A proline on a helix, with a leucine and an isoleucine close by, marks a hydrophobic patch in an otherwise largely polar site. The target is a YdhG-like domain-containing protein from Lentilactobacillus, and the binder is a 122-residue nanobody. All structures and binding effects here are predictions from computer-built interfaces, not measurements.

Target sequence: MPKKPSVRNFNEYVSISAPGAQPLLIGLRNQILSETESVSETISWSQPFFVLPDKKISTSAYKDHVSLQTSLDLTDSITSQAKAAGYTTGQKRLNIKFDQELPTQIISEIIKQSANP

Starting nanobody: QVQLVESGGGVVQAGGSLRLSCAASGSLSRYPIAAWYRQAPGNVRRLVAAIGSYKGVPNYEDSVRGRFTISRDNAENTVSLQMNSLKPEDTAIYYCNVWRWVSSRRRYEGSWGQGTQVTVSS

Numbering runs sequentially along each chain, with no antibody scheme. The proline is target P23, and its neighbors are L24 and I26. In the starting design, our first lead, binder I33, L47, W99 and Y108 cover this patch. CDR2 lies along the target's helical stretch from R29 to S34, while CDR3 reaches the acidic target loop from F98 to L102.

I33K, in CDR1, is predicted to impair binding severely. The isoleucine packs against target P23 and I26, whereas the lysine mutant cannot be placed on the target with confidence. Those nonpolar side chains offer a charge no partner, so the cost of burying it is the likely problem.

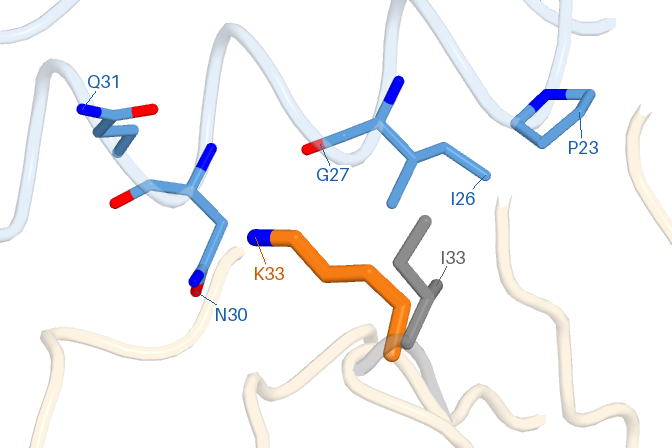
I33K laid onto the lead's pose near target P23, I26 and N30, with the old side chain gray, the new one orange and target residues blue. These views use one predicted model apiece and draw its polar contacts as dashes; the description keeps to bonds found in a majority of the models.

K55R, in CDR2, leaves predicted binding about the same. The lysine only grazes target S34; arginine packs against it, and framework V48 gains a backbone hydrogen bond to target N11. The extra contact brings no clear benefit, and the lead keeps its lysine.

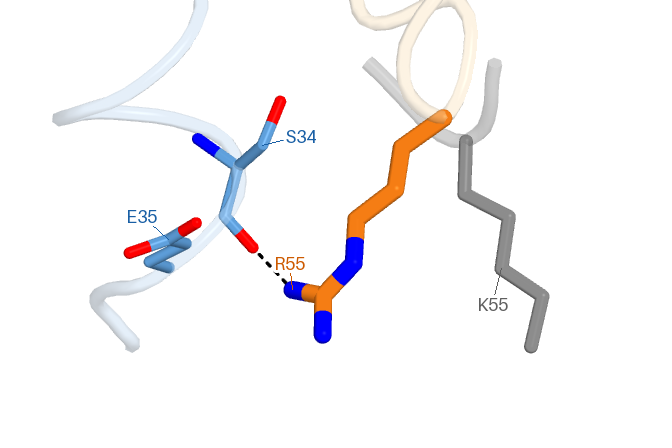
K55R beside target S34 and E35.

K55I is predicted to impair binding. Isoleucine also packs against target S34, but binder Y54 loses its hydrogen bond to target E35. With that glutamate nearby, a flexible, positive side chain may suit position 55 better than a branched hydrophobic one.

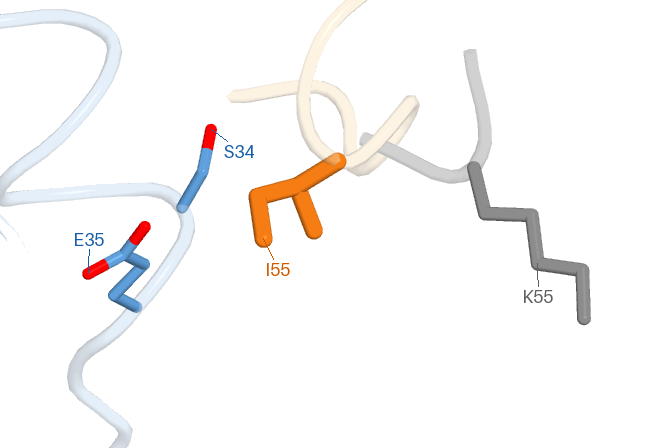
K55I near target S34 and E35, with the old binder laid onto the new pose.

With Y108L, in CDR3, the prediction is for much weaker binding. The tyrosine lies against target P23, L24 and E101 and hydrogen-bonds to the backbone of L102, linking helix and loop. Leucine, shorter and without a hydroxyl, keeps only L24, and binder R106 lets go of the target D99 backbone. New contacts from binder A50 to target I26 and binder N59 to target N11 do not compensate.

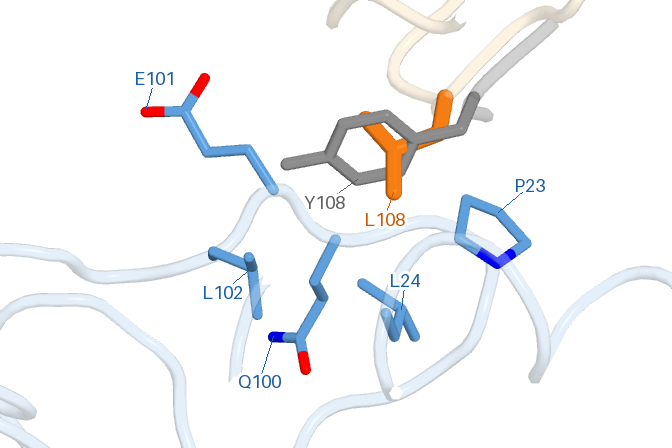
Y108L among target P23, L24, E101 and L102.

Y108R is predicted to impair binding heavily. The tyrosine's contacts with helix and loop give way to a model with no reliable docking arrangement. Target E101 might seem to invite a positive charge, but arginine would probably also have to lie against nonpolar P23 and L24.

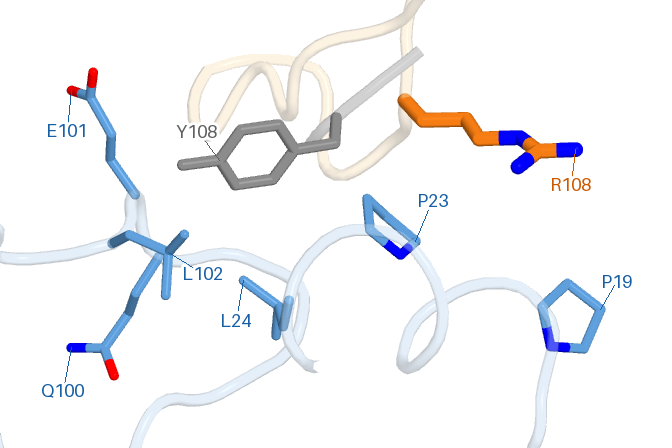
Y108R laid onto the lead's pose near target P23, L24, E101 and L102.

V57I, in CDR2, is predicted to impair binding. Valine touches both target L33 and S34, while isoleucine retains only S34, although binder K55 gains a hydrogen bond to that serine's backbone. An added methylene yields less packing, which suggests a snug fit for valine.

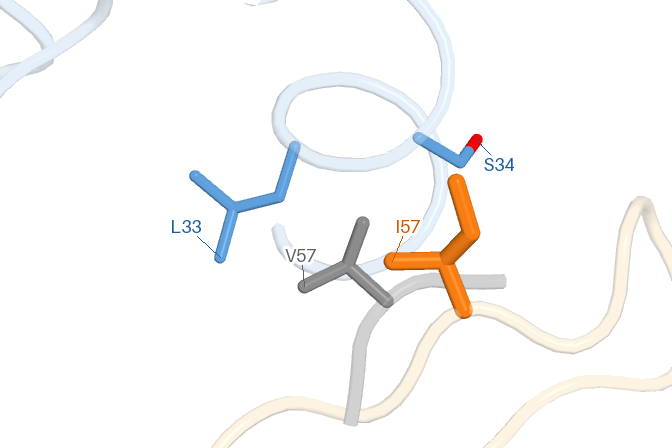
V57I against target L33 and S34.

Y108K brings a large predicted loss of binding. Where tyrosine spans target P23, L24 and the loop, lysine leaves the complex without a dependable model. Like arginine, it plausibly brings charge too close to the hydrophobic patch.

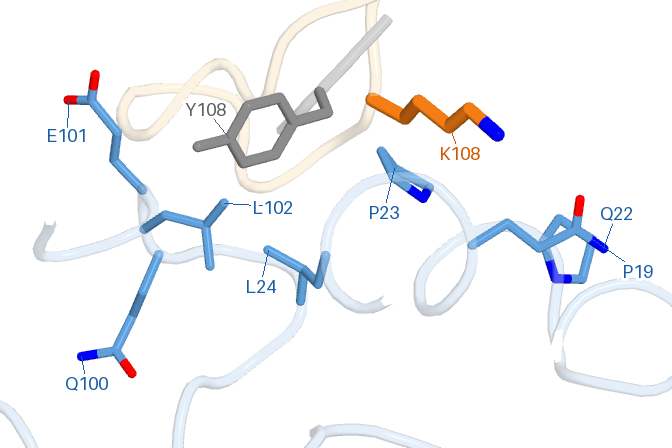
Y108K laid onto the lead's pose near target P23, L24, E101 and L102.

G52V, in CDR2, is predicted to improve binding. Glycine scarcely reaches target N30, and valine packs against it, probably filling space left empty along the helix. The hydrogen bond from binder Y54 to target E35 disappears, so that bond is dispensable here and may not explain the K55I result. G52V becomes the current lead.

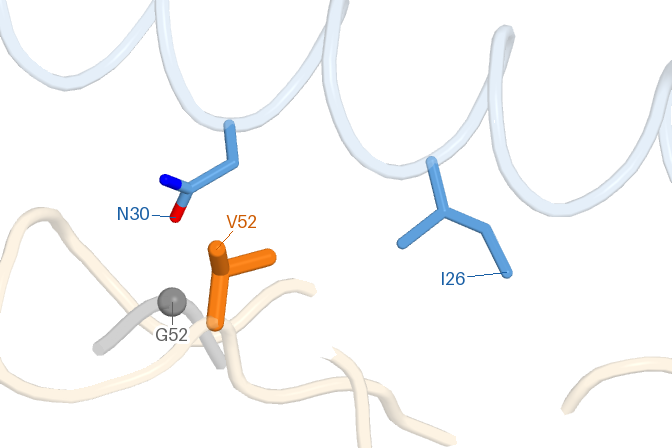
G52V beside target I26 and N30.

Y108R, now made on the V52 background, is again predicted to impair binding severely. The tyrosine's packing and its bond to the target L102 backbone are replaced by an uncertain placement of the whole nanobody. Better packing in CDR2 does not rescue this edit.

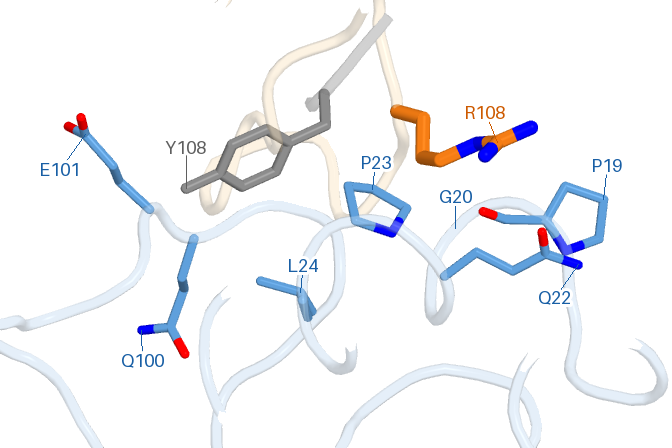
Y108R laid onto the G52V design's pose near target P23, L24 and E101.

For W101S, in CDR3, predicted binding falls sharply. The tryptophan lies across target D99, Q100 and E101, while serine just brushes E101. Binder Y108 loses its bond to the target L102 backbone, and binder L47 its backbone bond to target N11. Binder Y37, A50 and Y60 pick up target Q22, I26 and N11, respectively, to no avail. The broad indole probably both covers the loop and steadies the neighboring tyrosine.

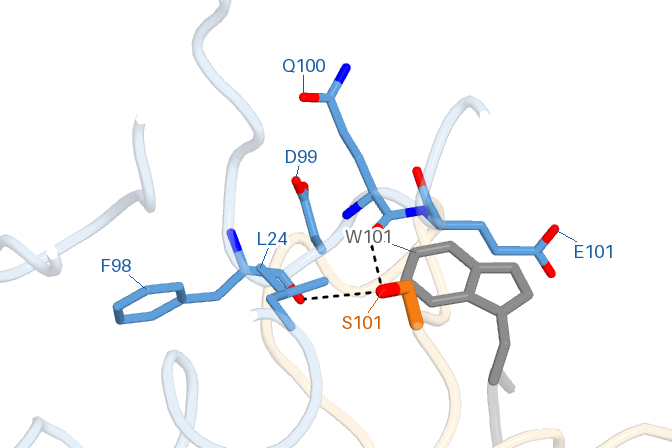
W101S by target D99, Q100 and E101.

N59Q, in CDR2, is predicted to improve binding. Asparagine hydrogen-bonds to target R29 and packs against it; glutamine keeps the packing but bonds to the backbone of target I26 instead. Binder A50 now touches I26 too, and framework D62 hydrogen-bonds to target N9. The longer amide seems to let this face seat more fully. The current lead is now G52V + N59Q.

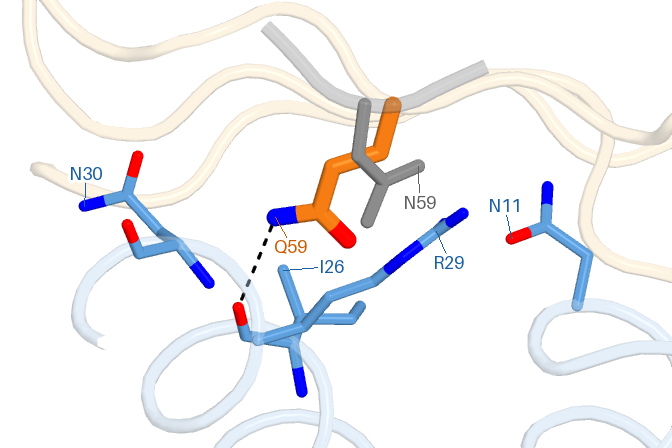
N59Q among target I26, R29 and N30.

V57F is predicted to impair binding. Phenylalanine preserves the valine's packing on target L33 and S34 and the backbone hydrogen bond to target N30 present in this lead, so the contacts do not explain the loss. As with isoleucine, extra bulk may be awkward here.

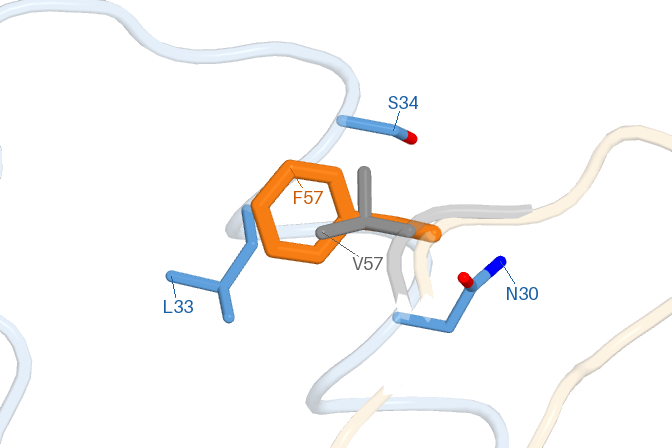
V57F against target N30, L33 and S34.

Y108S makes no appreciable difference to predicted binding. Serine gives up the tyrosine's contacts and hydrogen-bonds to the backbone of target F98. Binder W101 takes over the packing on target P23 and L24 and also bonds to the F98 backbone, while binder V48 and E61 lose contacts with target N11, and binder V57 with target L33. A small side chain may let the tryptophan cover the patch in a way leucine, arginine and lysine do not, though those were tried on earlier leads. The current lead keeps Y108.

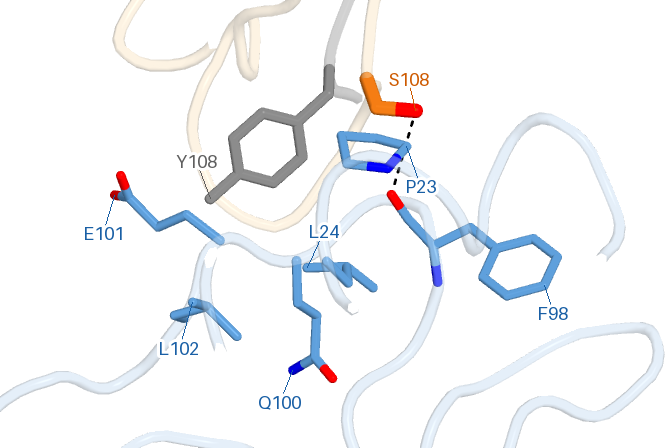
Y108S among target P23, L24, F98 and L102.

With R106N, in CDR3, predicted binding holds steady. The arginine formed a salt bridge with target D99 in the starting design, but in the current lead it only hydrogen-bonds to that residue's backbone. Asparagine loses the bond and skims target F98 and D99, suggesting that the bond contributes little.

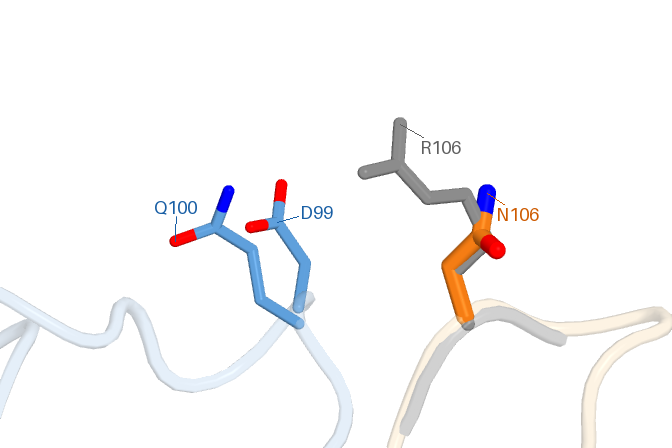
R106N near target D99 and Q100.

R106K is likewise predicted to leave binding much as it is. Lysine retains the charge but not the backbone bond, making only glancing contact with target F98 and D99. It fares like neutral asparagine, so charge seems unimportant here.

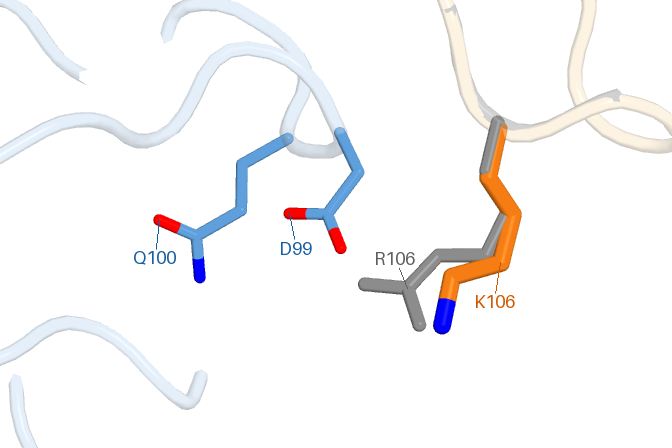
R106K near target D99 and Q100.

R106H has no clear predicted effect on binding. Histidine also trades the backbone bond for a light touch on target F98 and D99. Such tolerance fits an exposed rim position, where water competes for hydrogen bonds. R106 stays.

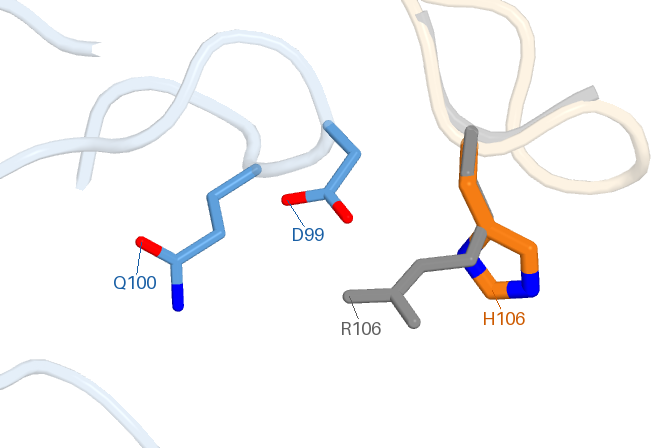
R106H near target D99 and Q100.

R107G, next along CDR3, leaves the binding prediction essentially unchanged. Arginine and glycine alike are at the very edge of contact with target F98, so removing the side chain appears to cost nothing of consequence.

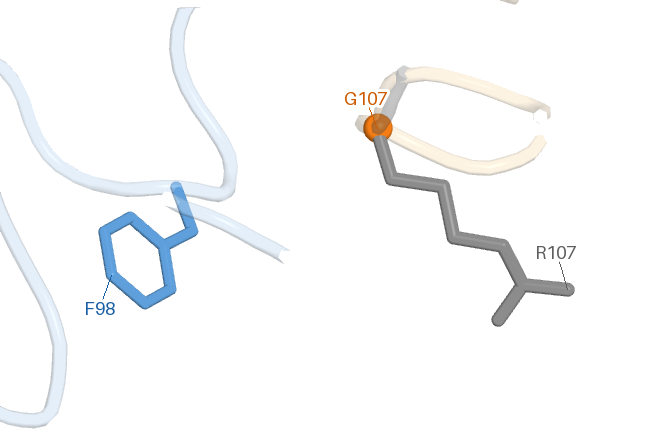
R107G beside target F98.

R107F is also predicted to be neutral for binding. An aromatic ring could in principle stack on target F98, but it engages no more than the arginine does, perhaps because the position faces mostly solvent. The current lead keeps R107.

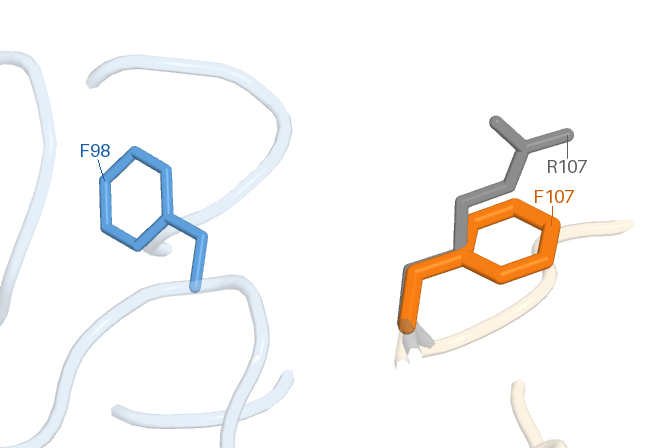
R107F beside target F98.

V52P is predicted to impair binding greatly. Proline still packs on target N30, as valine does, but binder V57 loses target L33 and binder D62 loses its hydrogen bond to target N9. Proline restricts the backbone and lacks an amide hydrogen, so it may distort the strand leading into the CDR2 turn. Valine stays.

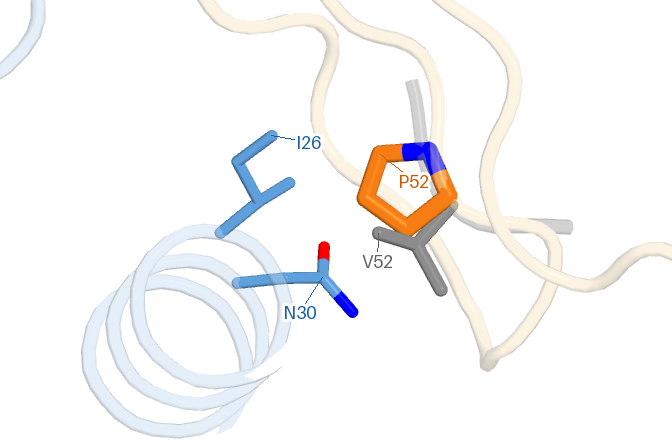
V52P beside target I26 and N30.

The best design overall is G52V + N59Q, which is predicted to bind far better than the starting nanobody and has a confidently modeled interface.

Final sequence: QVQLVESGGGVVQAGGSLRLSCAASGSLSRYPIAAWYRQAPGNVRRLVAAIVSYKGVPQYEDSVRGRFTISRDNAENTVSLQMNSLKPEDTAIYYCNVWRWVSSRRRYEGSWGQGTQVTVSS

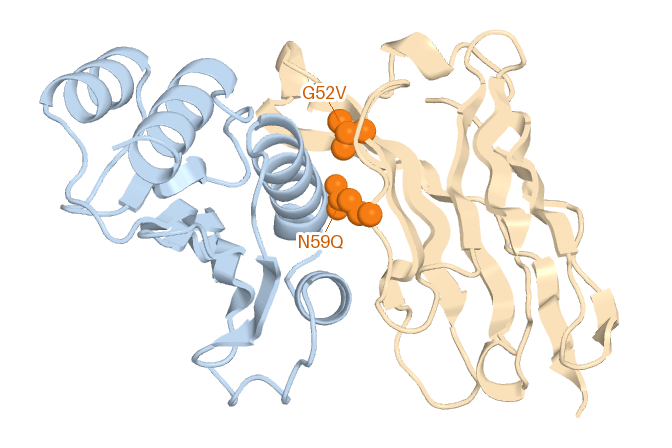
The whole final complex, with the target pale blue, the binder pale orange and the side chains of V52 and Q59 as orange spheres.

For this target, the predictions favor nonpolar cover over P23, L24 and I26, supplied by binder I33, L47, W99 and Y108, together with a broad aromatic at binder 101 against the target's D99 to E101 loop. Tyrosine suits binder 108 because it both packs and reaches the loop backbone, although serine is tolerated in a model where W101 takes over the patch. Along the helix, they favor compact valines at binder 52 and 57, against target N30 and L33/S34, and a glutamine at binder 59 long enough to reach the target I26 backbone. Lysine or arginine serves at binder 55, while 106 and 107 accept varied side chains. The changes they disfavor are positive charge at binder 33 or 108, leucine at 108, shrinking 101 to serine, proline at 52, isoleucine at 55 and anything bulkier than valine at 57.